# Nanobody edits against a bacterial STAS domain-containing protein

The target is a bacterial STAS domain-containing protein.

Target sequence: MGYPYVLRAGGPLQVSTVHPAQRVIRAPAVLGLPTREEFRHAANELMDEMAEGNGQLVVDLSETREVDSSGLNVLVMIHRHASDRRQAVVLRGVGPQLEYLLVLTKLDDLFAFEPGVPTPPRG

Starting nanobody, numbered sequentially along its chain: QVQLQESGGGLVQPGGSLRLSCAASGDVSSIFLMGWYRQSPGKQRELVATILSDGDTVHVYSVKGRFTISRENAKNAWYLQMNSLKPEDTGVYYCHAVSDSFSGSWGQGTQVTVSS

Modelled complex:
């Protein structure tokens, strides 16, 4: 969950332009048959909150450790929904197994990618 | 294992239509995803359209509105209807099936040539 935050030189507040809509959804640790319908529904609702022709859904897979064929299907369905609304989907923190599957199927062409956000170590 | 055979390619004028077919045999019940891909001269093989086991489809932007992927369950066959063909659609078209065990099978390819 992110929201715009604007800083000004010499203080924490100033008026500035706000970026277009972005929504972040965190995928479960296991993305597959038991979890896919709840996840797909939540992703679709976030996309529906943003205007057509604008907006970006970030699917955060940083804590996802297992994706099966059903999980891959849900990512494709999320892409289709975003495409119908002329919105973008970014996959964040894709692990090695999912990356292999996306390249194998050439479905990596459907998405943009970004690295995961590191979790600070517990000291 | 799954074996795939494409057919329906050929030479067609710009603006014309073709329908590609992909017949699957073997362990077809394991297929969760089927796609059509193409390889233009000098380029890497690229996705054209995909259909999931639940019937949902995805088409890449360059073919959306012109190409339609479909499935005929009774025949274990998948199709790519290609309308309003352009010279840039020229290439070898492949079907690709991905199984639940995450193994992929490619067909042999069928040539599509769009030329005056």
């Amino acid at each position: 969950m992110g929201y715009p935050y604007v800083l000004r030189a010499g203080g924490p507040l100033q008026v500035s332009t706000v970026h277009p809509a972005q929504r972040v959804i965190r995928a479960p640790a296991v993305l597959g048959l038991p979890t896919r319908e709840e996840f797909r529904h939540a992703a679709n609702e976030l996309m529906d909150e943003m205007a057509e022709g604008n907006g970006q859904l970030v699917v955060d897979l940083s804590e996802t450790r297992e994706v099966d064929s059903s999980g891959l299907n849900v990512l494709v369905m999320i892409h289709r929904h975003a495409s119908d609304r002329r919105q973008a989907v970014v996959l964040r923190g894709v692990g090695p197994q999912l990356e292999y599957l996306l390249v194998l199927t050439k479905l990596d062409d459907l998405f943009a990618f970004e690295p995961g956000v590191p979790t600070p170590p517990r000291g | 294992q799954v074996q795939l055979q494409e057919s329906g390619g050929g030479l067609v004028q710009p603006g014309g239509s073709l329908r590609l077919s992909c017949a699957a045999s073997g362990d077809v019940s394991s297929i969760f995803l089927m796609g059509w891909y193409r390889q233009s001269p000098g380029k890497q093989r690229e996705l054209v359209a995909t259909i999931l086991s639940d019937g949902d489809t995805v088409h890449v932007y360059s073919v959306k509105g012109r190409f339609t992927i479909s499935r005929e369950n009774a025949k274990n066959a998948w199709y790519l209807q290609m309308n309003s063909l352009k010279p840039e659609d020229t290439g070898v078209y492949y079907c690709h099936a991905v199984s639940d065990s995450f193994s992929g099978s490619w067909g042999q390819g069928t040539q599509v040539t769009v030329s005056s």

All structures and binding outcomes here are computed predictions, and none has been checked by experiment.

## Round 1: V to T at position 58

The variant with V to T at position 58 should bind the target less tightly than the current lead, which is the starting nanobody. The edit puts a hydroxyl in place of a methyl in CDR2. Neither design docks reliably, so no contact explains the drop.

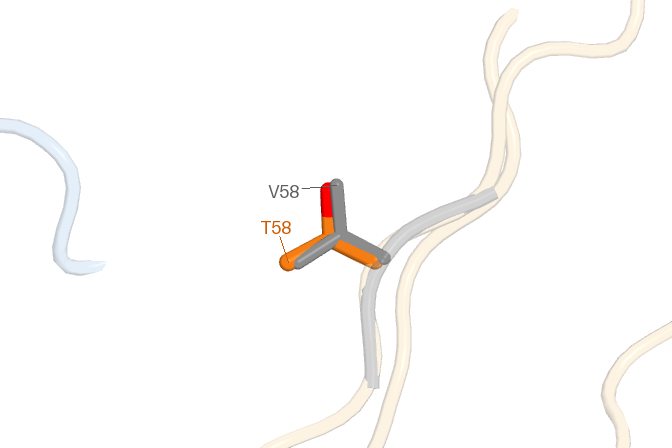
V to T at position 58 in overlaid designs, with the old side chain gray, the new one orange and no target residue (blue in these close-ups) near enough to draw. Only one of the repeated predictions is pictured each time, with dashes for its possible hydrogen bonds; the text counts only contacts that most of the models share.

## Round 2: T to H at position 57

If you edit T to H at position 57, predicted binding goes down. This CDR2 site gains a bulkier, polar ring, but the binder's placement is uncertain with either residue. T57 stays.

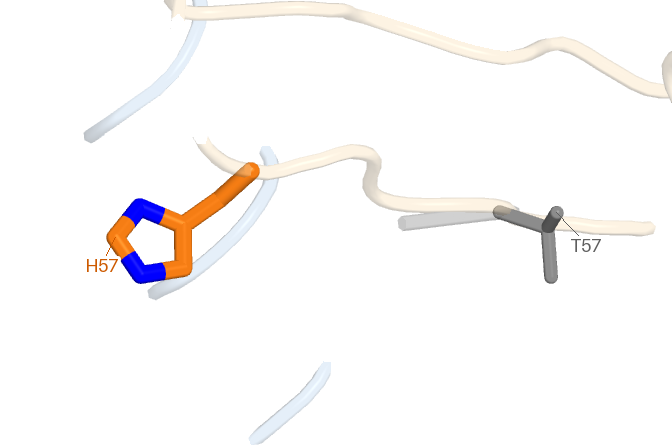
T to H at position 57 in overlaid designs, with no target residue near enough to draw.

## Round 3: F to I at position 102

Next is F to I at position 102, which is predicted to reduce binding. A branched aliphatic side chain replaces an aromatic ring in CDR3. Without a dependable pose for either design, the cause is open.

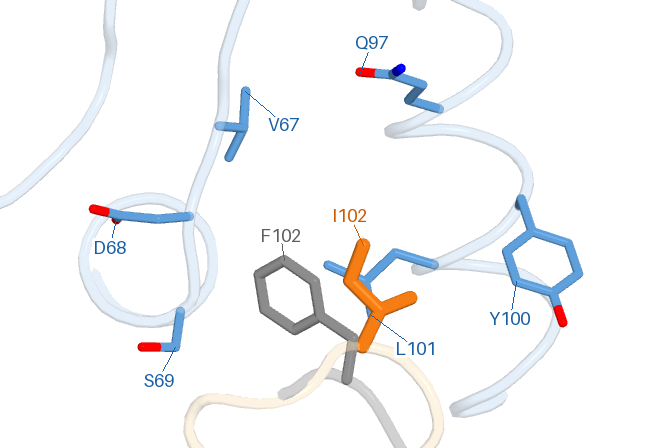
F to I at position 102, with target V67, D68, S69, Q97, Y100 and L101.

## Round 4: F to E at position 102

The variant with F to E at position 102 should bind less tightly than the current lead. The docking is again unresolved. Since both a hydrophobic and a charged replacement fall short, the ring itself may matter.

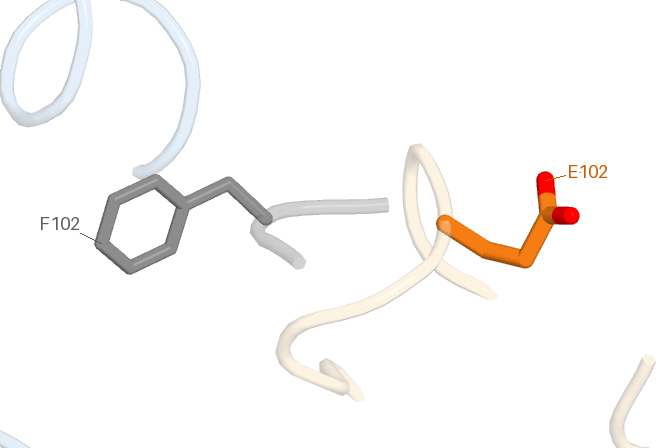
F to E at position 102 in overlaid designs, with no target residue close enough to show.

## Round 5: F to A at position 32

If you edit F to A at position 32, modelled binding falls. Alanine strips a large hydrophobic surface from CDR1, though neither model is certain enough to say what that surface touches. The starting nanobody remains the current lead.

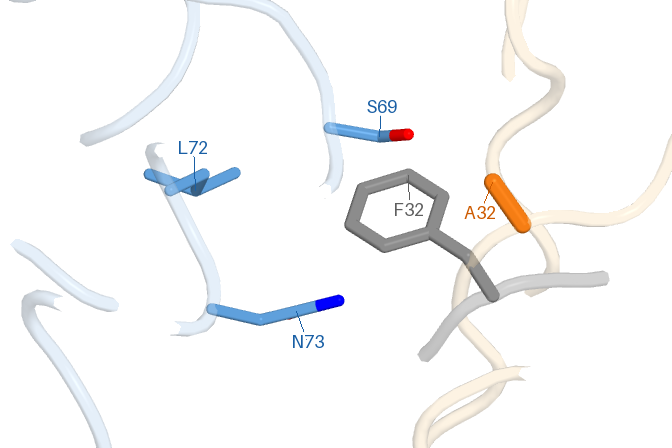
F to A at position 32, with target S69, L72 and N73.

## Round 6: S to R at position 53

For S to R at position 53, the prediction is enhanced binding. The design with serine has no reliable placement, and in the variant the long, positively charged CDR2 arginine makes no persistent contact with the target. Contacts do not explain the gain, which may be indirect. R53 is carried forward in the current lead.

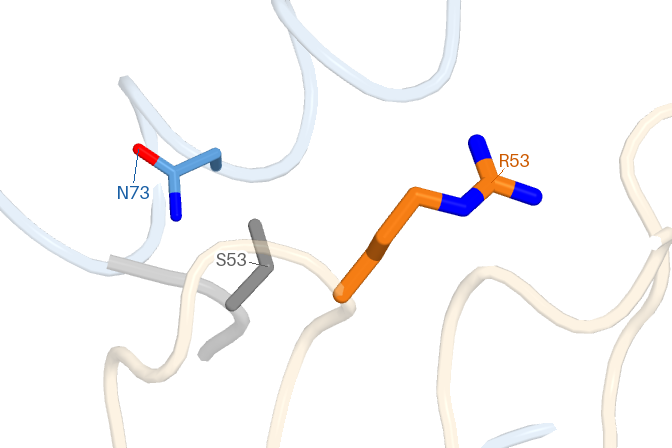
S to R at position 53, with target N73.

## Round 7: L to T at position 33

The variant with L to T at position 33 should bind far less tightly than the current lead. In CDR1, L33 rests against target T105, and with threonine the model no longer settles on a pose. The shorter, more polar side chain probably cannot supply the same nonpolar packing.

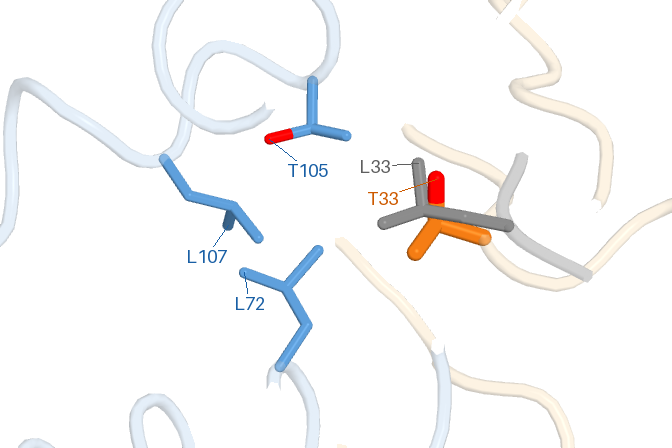
L to T at position 33, with target L72, T105 and L107.

## Round 8: F to M at position 32

If you edit F to M at position 32, expected binding drops. In the current lead, the binder's F32 lies against target S69, L72 and L101, while the methionine variant docks uncertainly. Together with the alanine result, this suggests that the leucine-rich patch suits a broad, rigid ring better than a small or flexible side chain.

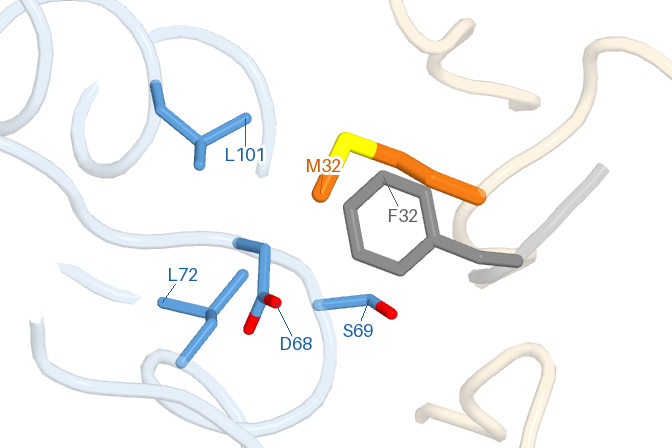
F to M at position 32, with target D68, S69, L72 and L101.

## Round 9: F to L at position 102

Now comes F to L at position 102, predicted to weaken binding. The binder's F102 covers target D68, Q97 and L101, and leucine leaves the placement in doubt. As with isoleucine, hydrophobicity alone seems insufficient, perhaps because a flat ring spreads better over this partly polar surface.

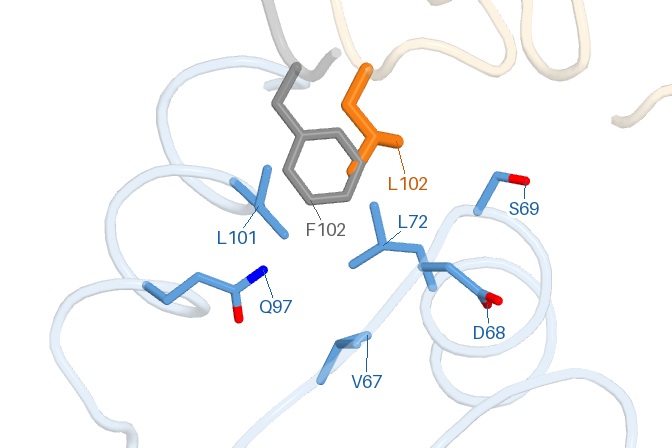
F to L at position 102, with target V67, D68, S69, L72, Q97 and L101.

## Round 10: L to F at position 52

The variant with L to F at position 52 should bind far more tightly than the current lead. In CDR2, L52 touches only target N73, whereas F52 keeps that contact and also reaches L72 and V76. The larger ring likely buries hydrophobic helix surface that leucine leaves uncovered. F52 joins R53 in the current lead.

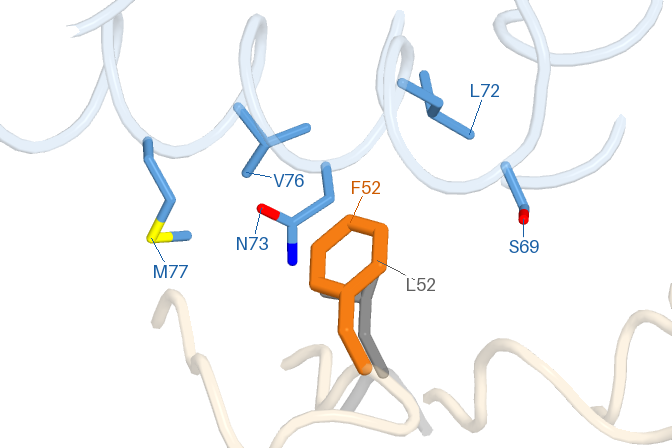
L to F at position 52, with target S69, L72, N73, V76 and M77.

## Round 11: D to S at position 54

If you edit D to S at position 54, predicted binding goes up. In CDR2, D54 forms a salt bridge with target R36 and a hydrogen bond to target N73. Serine keeps only the hydrogen bond, and the binder's F102 also loses its contact with target D68.

These losses do not explain an improvement. One possibility is that a small neutral residue pairs with N73 at a lower cost in shed water than a carboxylate does. S54 is carried forward with F52 and R53.

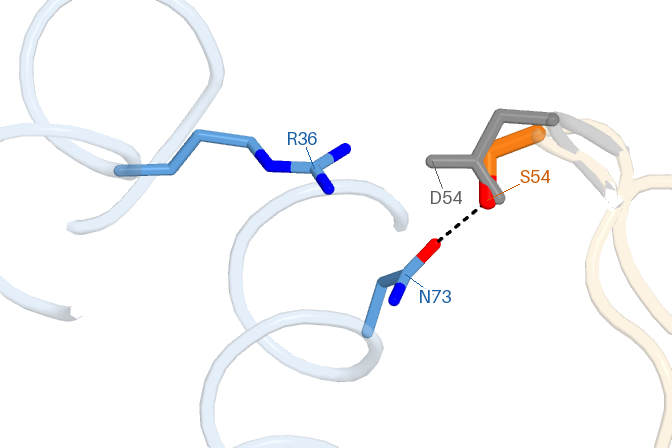
D to S at position 54, with target R36 and N73.

## Round 12: F to H at position 32

For F to H at position 32, the prediction is greatly reduced binding. In the current lead, F32 sits against target S69 and L72. Histidine still touches S69 and adds a hydrogen bond to its backbone, but gives up L72. Elsewhere, the binder's F102 regains target D68.

The added contacts apparently cannot make up for lost hydrophobic packing. Read alongside alanine and methionine, this points to a need for a side chain that is both aromatic and nonpolar.

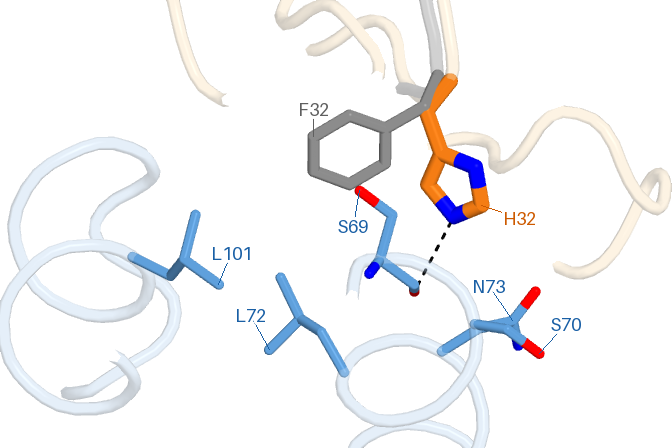
F to H at position 32, with target S69, S70, L72, N73 and L101.

## Round 13: F to P at position 102

The variant with F to P at position 102 should bind much less tightly than the current lead. The binder's F102 leans on target Q97 and L101, and its backbone hydrogen-bonds to target Y100. The proline variant has no trustworthy pose. Like the other replacements here it lacks the aromatic ring, and its constrained backbone with no amide hydrogen may disturb CDR3 further.

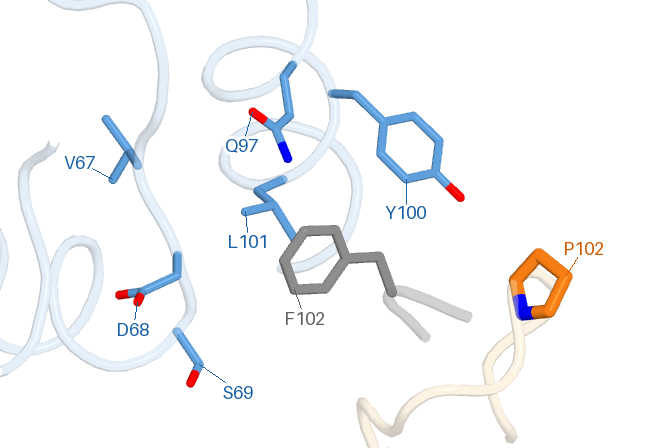
F to P at position 102 in overlaid designs, with target V67, D68, S69, Q97, Y100 and L101.

## Round 14: V to W at position 98

If you edit V to W at position 98, computed binding falls sharply. In CDR3, V98 makes a hydrophobic contact with target L104, and tryptophan leaves the docking unresolved. The site may have too little room for so large a ring.

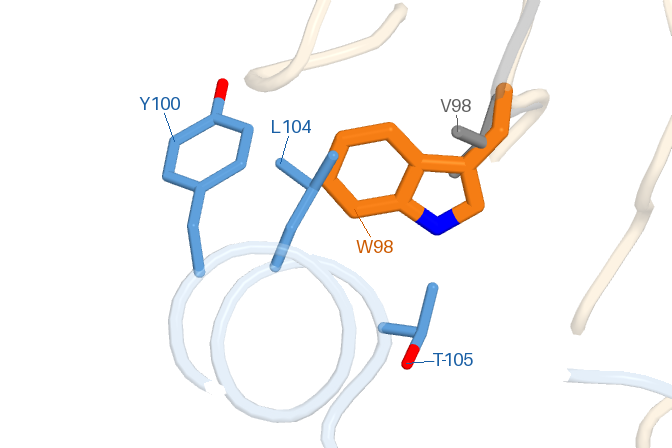
V to W at position 98 in overlaid designs, with target Y100, L104 and T105.

## Round 15: F to K at position 52

Next is F to K at position 52, predicted to reduce binding severely. The binder's F52 spans target L72, N73 and V76, while the lysine variant finds no convincing placement. A flexible, charged chain is probably a poor match for this largely hydrophobic patch, which also favors phenylalanine over leucine.

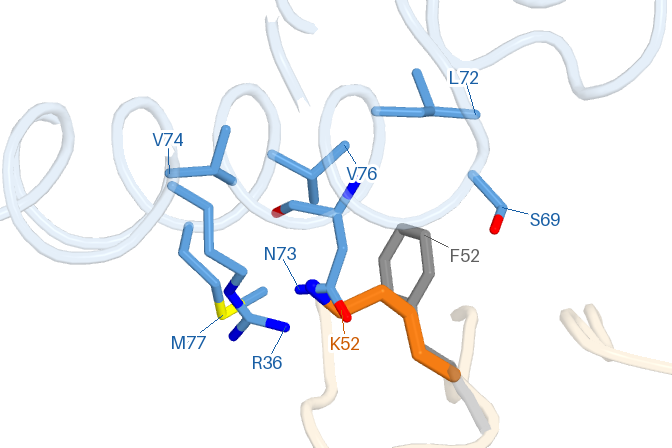
F to K at position 52 in overlaid designs, with target R36, S69, L72, N73, V74, V76 and M77.

## Round 16: V to Q at position 98

The variant with V to Q at position 98 should bind far less tightly than the current lead. Valine's packing against target L104 disappears, glutamine finds no lasting partner, and the binder adopts a different pose. With tryptophan also faring poorly, the site appears to need a compact, nonpolar side chain.

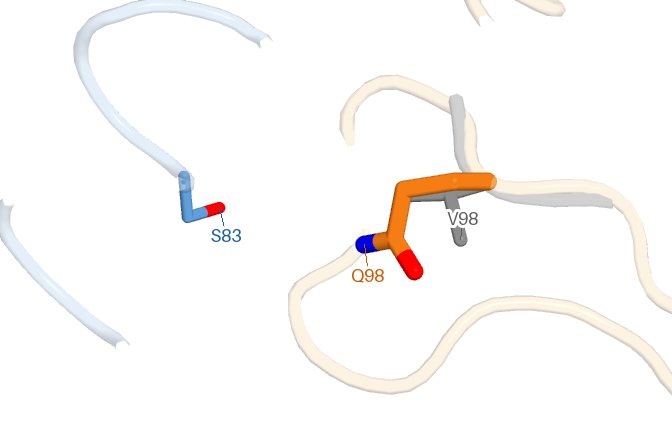
V to Q at position 98 in overlaid designs, with target S83.

## The resulting design

The best design overall carries L to F at position 52, S to R at position 53 and D to S at position 54, all in CDR2. It is predicted to bind far better than the starting nanobody, and its interface is modelled with confidence.

Final sequence: QVQLQESGGGLVQPGGSLRLSCAASGDVSSIFLMGWYRQSPGKQRELVATIFRSGDTVHVYSVKGRFTISRENAKNAWYLQMNSLKPEDTGVYYCHAVSDSFSGSWGQGTQVTVSS

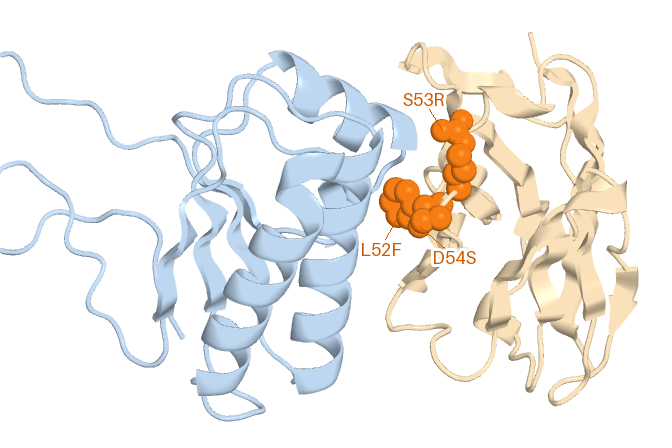
The whole final complex, with the target pale blue, the binder pale orange and the side chains that differ from the start as orange spheres.

## What this target wants from a binder

The predictions favor nonpolar side chains fitted to a mostly helical surface. Phenylalanine is preferred at binder position 32 against target S69 and L72, at 52 against L72, N73 and V76, and at 102 against Q97 and L101, where the backbone also bonds to Y100. Target T105 favors leucine at binder position 33, and target L104 favors compact valine at 98.

In CDR2, the models prefer a small neutral partner for target N73 at position 54, and arginine at 53 for reasons that remain unclear. They also favor keeping T57, whose backbone bonds to target R80, and V58, which meets target V76 and L110.

Other modelled contacts are untested by edits. The binder's D56 hydrogen-bonds to target N73 and touches M77, and its H96 lies against L104. In the framework, Y37 bonds to the backbone of target T105 and contacts T105 and K106, L47 rests on K106, and K64 forms a salt bridge with target D84.

The predictions argue against replacing the phenylalanines with smaller, flexible or polar residues, adding bulk at 98, or putting polar side chains at 33, 58 or 98. They favor preserving hydrophobic packing over trading it for an extra hydrogen bond, and they give no reason to keep the salt bridge to target R36.